Design review of a minibinder against a Leptospira DUF2190 family protein

The target was a DUF2190 family protein from Leptospira: MAKMFLNDLPADGGVVQAQATAGSSGVEKGTVSKTGNVVSFVFASAKANRVYLEIKKANRVIGEKLNPADSFAKDDVLYWSSTTGGLTKTSTDNWKVGVCLAASPANATQAEFAFDGMLGV

The starting minibinder was: SMTEMEKLEQIARDAPQFNKAIEKLEKKHGISISDETLLKVFSKFKLQSEETKKKILDALDKKLQ

A model of the two together, with the target as the first chain:
Amino acid sequence: MAKMFLNDLPADGGVVQAQATAGSSGVEKGTVSKTGNVVSFVFASAKANRVYLEIKKANRVIGEKLNPADSFAKDDVLYWSSTTGGLTKTSTDNWKVGVCLAASPANATQAEFAFDGMLGV
Amino acid sequence: SMTEMEKLEQIARDAPQFNKAIEKLEKKHGISISDETLLKVFSKFKLQSEETKKKILDALDKKLQ
């Protein structure tokens, strides 16, 4: 399952975070979900019914691609697949999650992007 | 002063410490502490000194009696 990570966050990380409680199955680091109109990912794993930290926005996030064969250019608008997970340029029925920060060539499995899960779309 | 990442990493370490202490309190008192209470207490617990963390957990323990 495709995931997001906070790696090598810049000094102005622009992080918006919150604490939440895990459901009956717990949560795994990097898992992306949408609660209402907010997309977030898990900063660190937690067991069922335990407190964990979620990230709602950050100026640099590493996300795994839906299809590694896709290439992303700098400034491409990126979406998260609502059914499969993973970064895509395809907007239809997917969650808008930010803007690509650096080219991610075909067959790279990940991309750097400015993540915004608080867009309301 | 701590960077954003150092703060996030410390909160991420504080969470399992808190969760372990909560498990002990739930077992001691034979109860399940609500999500609302967990989030409220953790908001005061995170990023605190070990002395303050202990005071917060002791106050919760006393309240659950």

All structures and changes in binding described here were predicted by computation, not measured.

The first design carried I11M, in the binder's first helix, and was a better predicted binder than the starting sequence. The isoleucine had rested against target L53, whereas methionine lay against target Q17, perhaps helped by its longer, flexible chain. Although binder L8 lost contact with target L53, and binder L38 with target T21, this design became the parent for further substitutions.

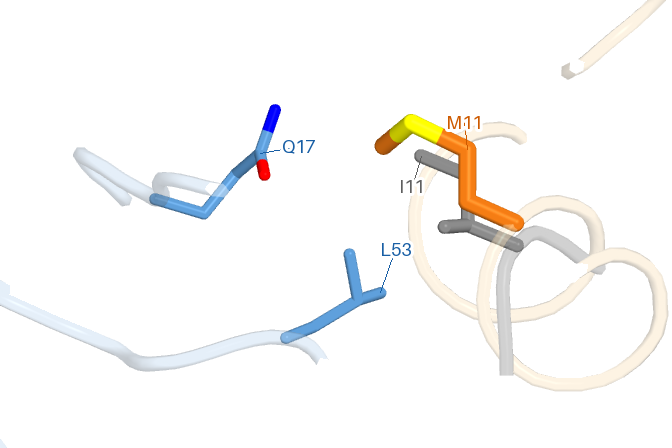
I11M beside target Q17 and L53, with the old side chain gray, the new one orange and target residues blue. In every panel, a dashed line is a polar contact in that particular model; the text goes by what most predictions agree on, which may be fewer bonds.

With L8P, also in the first helix, predicted binding was far weaker. Leucine had covered target V15, Q17, F43 and I55, and the variant could not be placed reliably. Proline probably both removed that nonpolar cover and disturbed the helix.

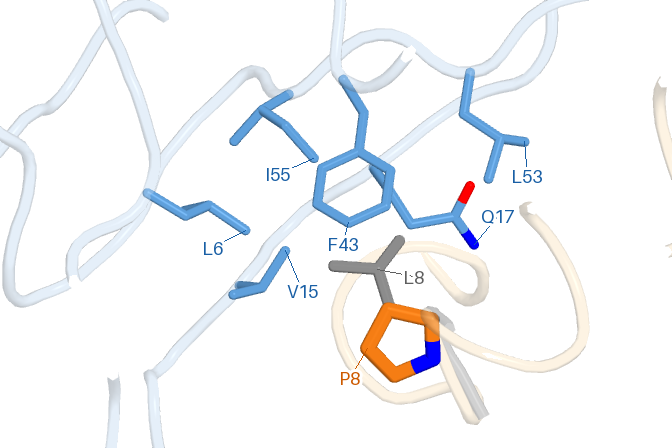
L8P overlaid on the parent's pose, near target V15, Q17, F43 and I55.

L39K, in the second helix, was expected to reduce affinity. Lysine kept the backbone hydrogen bond to target Q19 and the contacts with target A20 and T21, but lost leucine's packing against Q19. A charged tip seemed less suited to this strand surface.

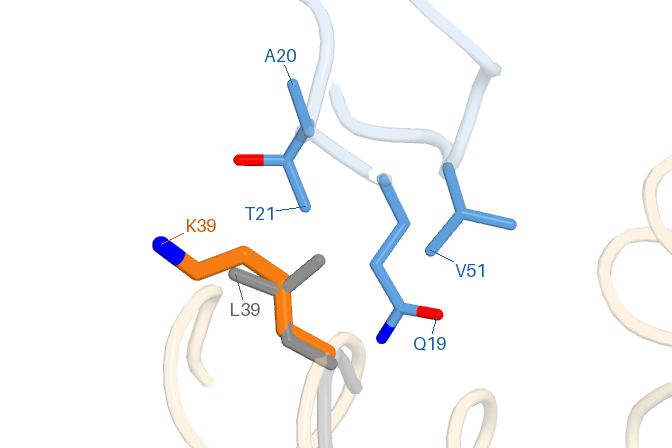
L39K beside target Q19, A20, T21 and V51.

The second-helix substitution F42L gave a much poorer predicted binder. The phenyl ring had lain across target Q19 and V51, and no dependable complex emerged without it. Leucine may have been too small to span them.

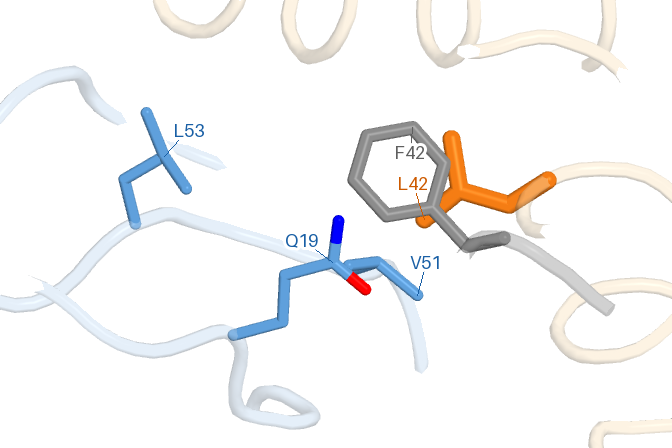
F42L with target Q19, V51 and L53.

F42I, at the same position, made predicted binding far weaker. It too left the binder's placement uncertain, suggesting that target Q19 and V51 called for a broad, flat ring and that hydrophobicity alone was insufficient.

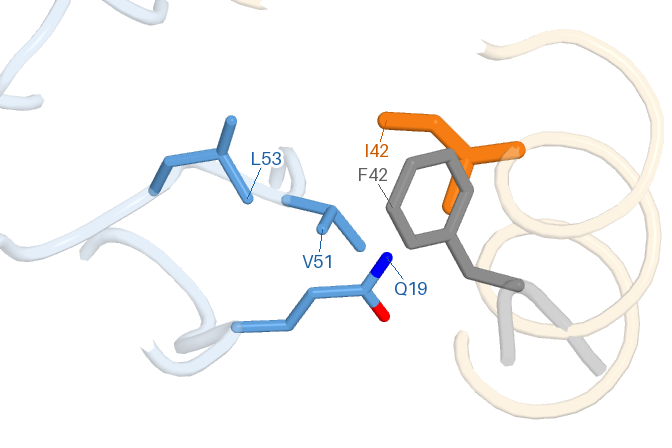
F42I with target Q19, V51 and L53.

Pairing L8V with second-helix S43Y was expected to reduce affinity sharply, and no reliable binding mode was found. Valine shortened the side chain facing target V15 and F43, while tyrosine added bulk where serine had only grazed target Q19. Either could have been responsible.

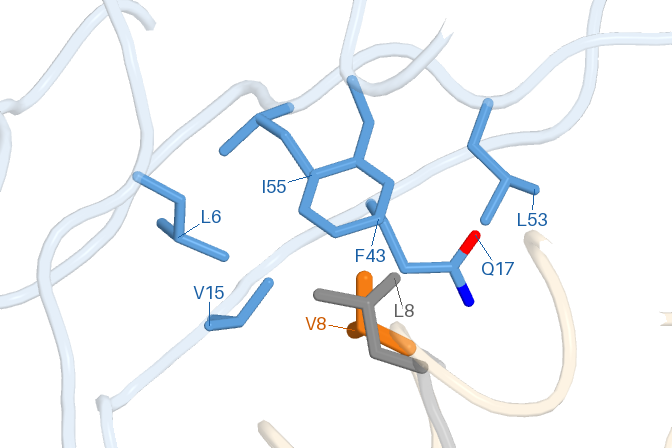
L8V facing target V15, Q17, F43 and I55.

E36K and L38Q, both in the second helix, produced a better predicted binder and were carried forward. Binder L38 had only brushed target N49 and V51, whereas glutamine hydrogen-bonded to target R50 and the backbone of target N49. Binder E23 also gained a salt bridge to that arginine. Position 36 had no lasting target contact in either form, so the glutamine's polar bonds were a plausible explanation, though the substitutions were never separated.

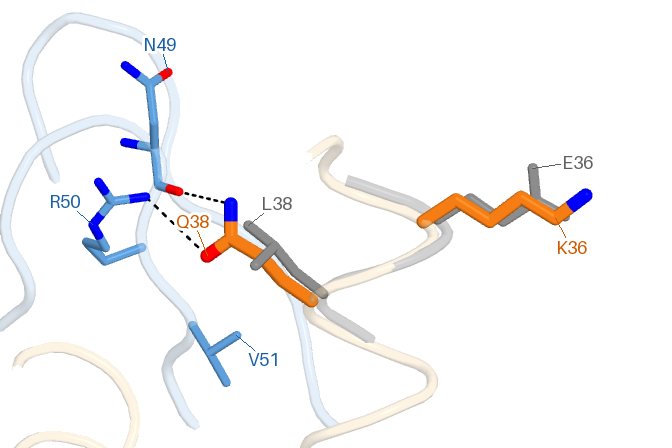
L38Q and E36K, with target N49, R50 and V51.

Predicted binding was stronger with E23D, in the first helix, and this design became the parent. The shorter acid kept the salt bridge to target R50, while binder I22 settled against R50 and binder N19 against target V51. Closer packing may have outweighed the loss of hydrogen bonds from binder Q38 to target R50 and from binder E4 to the target G13 backbone.

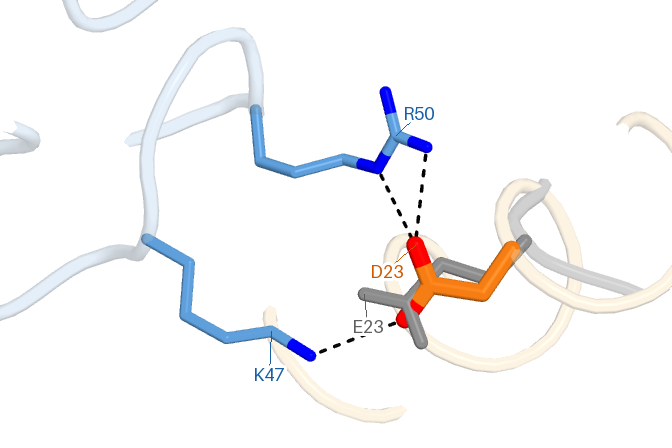
E23D near target K47 and R50.

The loop substitution I31V left predicted binding essentially unchanged and was not kept. Neither residue engaged the target consistently. Binder E4 came near the like-charged target D12, with no evident net cost.

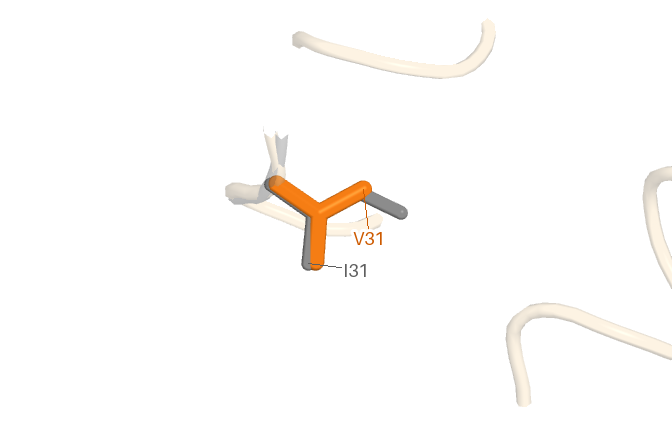
I31V, with no target residue close enough to draw.

F18L and K20A, together in the first helix, were expected to enhance affinity, and both were retained. Leucine only skimmed target V51, against which phenylalanine had packed, and position 20 made no regular target contact. Elsewhere, binder E4 regained its bond to the target G13 backbone, binder M5 met target F43, and binder M11 moved from target Q17 to L53. Binder L8 lost target I55, and binder N19 its packing on target V51. The benefit may have come from this resettling of the helix, but could not be assigned to either substitution.

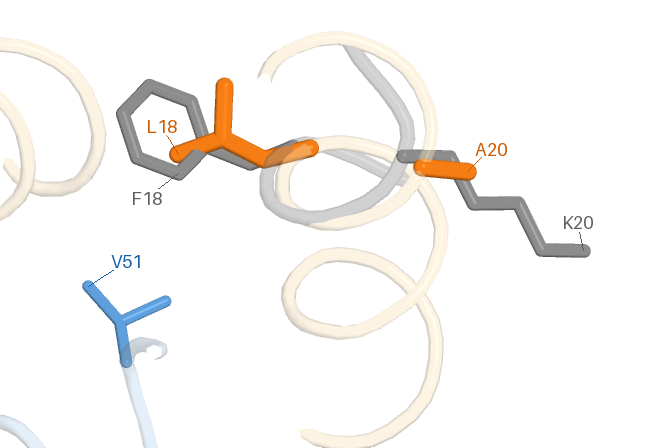
F18L and K20A, with target V51.

The design with L8Y and A12Y in the first helix was a far poorer predicted binder. Binder Y12 still touched target F43, and binder Y8 packed against target V15 and bonded to its backbone, but gave up target Q17 and F43. Binder E4 lost its hold on target V15, and binder M5 on target F43. The added rings probably crowded their neighbors off this patch.

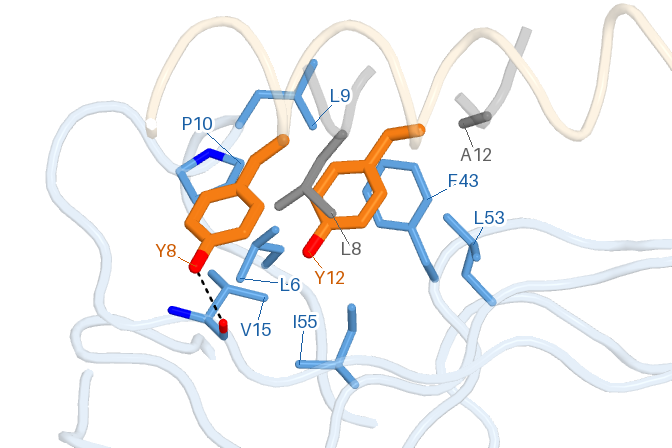
L8Y and A12Y among target L6, L9, V15 and F43.

Combining first-helix M5L with L39Q weakened predicted binding. Methionine had reached target L6, L9 and F43, but leucine reached only L9. Binder Q39 exchanged packing along target Q19, A20 and T21 for hydrogen bonds to them and a contact with target V51, while binder D35 lost its bond to T21. The new polar bonds apparently did not repay these losses.

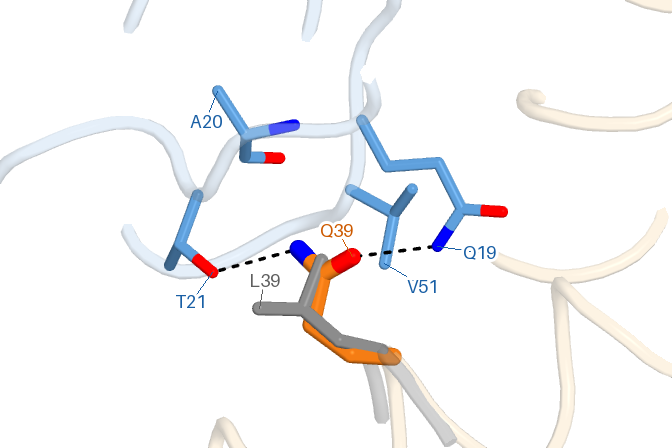
L39Q beside target Q19, A20, T21 and V51.

Q38K was expected to reduce affinity greatly. Glutamine had bonded to the backbone of target N49, and the lysine variant had no trustworthy pose. Since leucine had been tolerated here without that bond, repulsion from nearby target R50 was a possible cause.

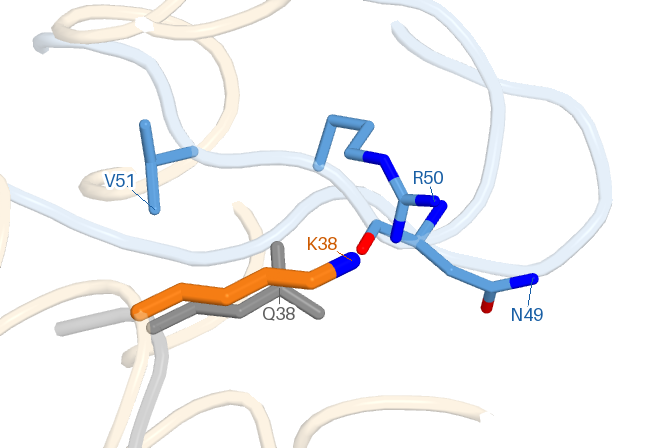
Q38K overlaid on the parent's pose, near target N49, R50 and V51.

M11Y and D35Y, one in each interface helix, gave much weaker predicted binding. Binder M11 had leaned on target L53, and binder D35 had packed against and hydrogen-bonded to target T21. Either tyrosine might have been too bulky, but the complex was too uncertain to tell.

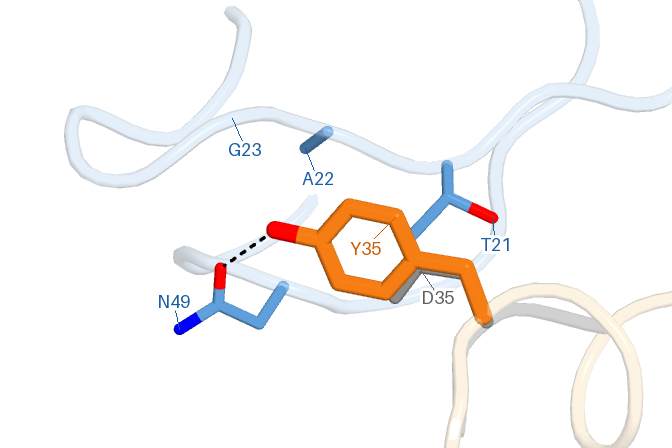
D35Y near target T21, A22, G23 and N49.

L8F made a far poorer predicted binder. The ring kept leucine's contacts with target V15, Q17 and F43 and added target L6, L53 and I55. However, the binder shifted, and its E4 lost the backbone bonds to target G13 and G14. Wider nonpolar contact seemed to come at the expense of the grip on that loop.

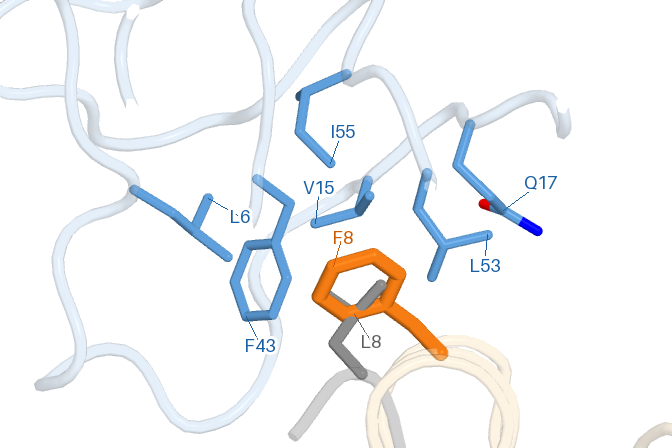
L8F among target L6, V15, Q17, F43, L53 and I55.

P16K, in the first helix, strengthened predicted binding and passed into the parent. Proline had made no persistent target contact, and lysine only just reached target S45. The contacts explained little, although removing a proline may have steadied the helix.

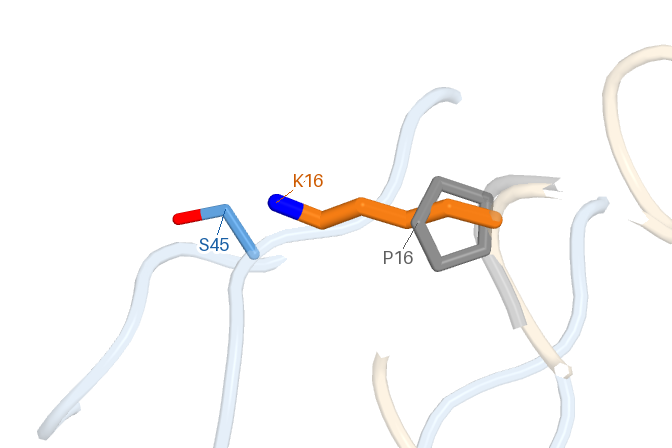
P16K near target S45.

A design combining M5K and N19Q in the first helix was expected to have far lower affinity, and it could not be docked convincingly. Lysine put a charge where methionine had met the nonpolar target L6, L9 and F43. Glutamine lengthened a side chain that had lain against target R50 and bonded to the target V51 backbone. Either change could have upset the fit.

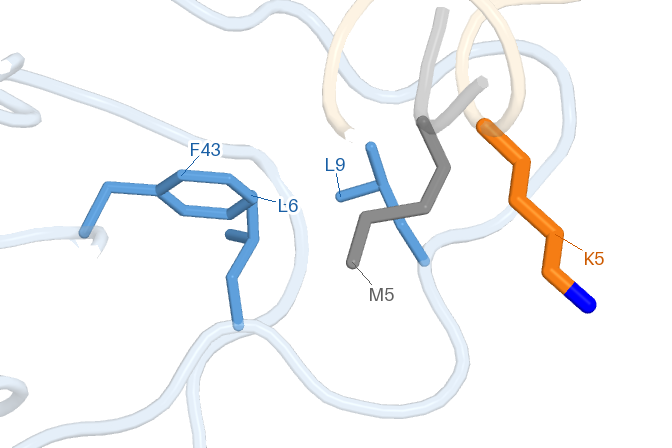
M5K overlaid on the parent's pose, near target L6, L9 and F43.

L8F, repeated on the parent that now carried K16, weakened predicted binding, though less severely than before. The ring touched target V15, Q17 and F43 just as leucine had. Yet binder L39, S43 and K46 all lost hydrogen bonds to target Q19, and binder E4 approached the acidic target D12. Extra bulk again appeared to disturb contacts elsewhere.

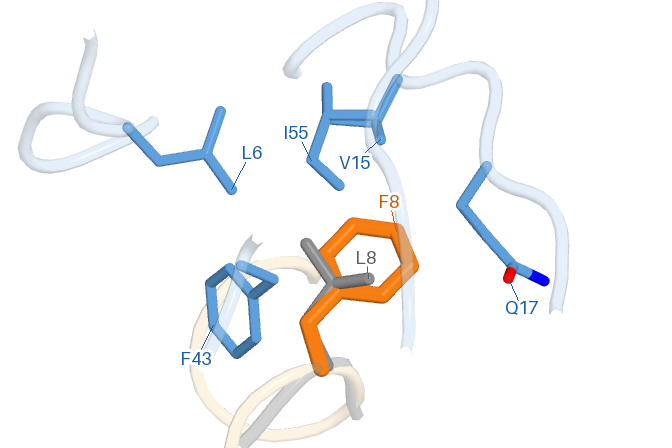
L8F with target L6, V15, Q17, F43 and I55.

With E4D and N19Y, both in the first helix, predicted binding was much weaker, and no credible complex resulted. Aspartate may have fallen short of the target G13, G14 and V15 backbone that glutamate had bonded to. Tyrosine may equally have failed to replace asparagine against target R50 and the V51 backbone.

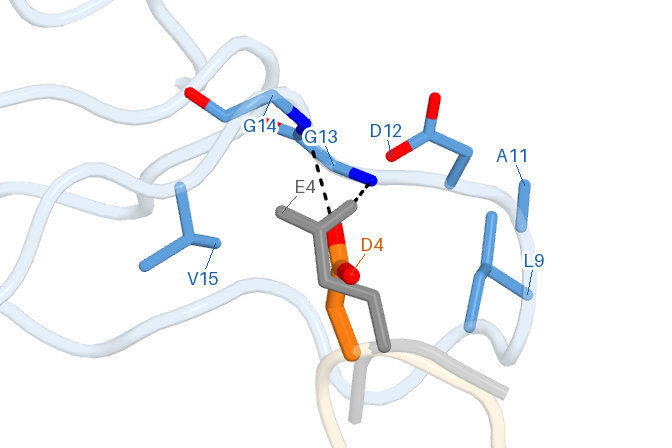
E4D beside target L9, D12, G13, G14 and V15.

The best design overall carried I11M, P16K, F18L, K20A, E23D, E36K and L38Q. It was a far better predicted binder than the starting sequence, with a confidently modelled interface.

Its sequence was: SMTEMEKLEQMARDAKQLNAAIDKLEKKHGISISDKTQLKVFSKFKLQSEETKKKILDALDKKLQ

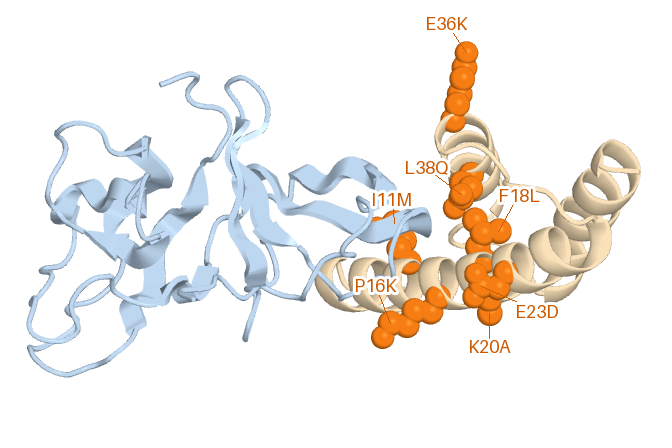
The final complex, with the target pale blue, the binder pale orange and side chains that differ from the start as orange spheres.

Taken together, the predictions favored a first helix with glutamate at position 4 to reach the backbone of target G13 to V15. Beside it they favored flexible or modestly sized nonpolar residues, binder M5, L8, M11 and A12, over target L6, L9, V15, F43 and L53. Farther along, the preferred arrangement had binder N19 bonding to the target V51 backbone, while binder I22 and the acids D23 and E26 surrounded target R50. Lysine was preferred to proline at binder position 16.

In and just after the second helix, the predictions favored leucine at 39 along target Q19 to T21 and phenylalanine at 42 over target Q19, V51 and L53. Polar residues framed these, with binder D35 bonding to target T21, binder Q38 to the target N49 backbone, and binder S43 and K46 to target Q19. Single substitutions argued against proline or phenylalanine at binder position 8, lysine at 38 or 39, and leucine or isoleucine at 42. Paired substitutions cautioned, less conclusively, against shortening E4, replacing M5 or N19, placing valine at 8 or glutamine at 39, and crowding the binder's interface with tyrosines.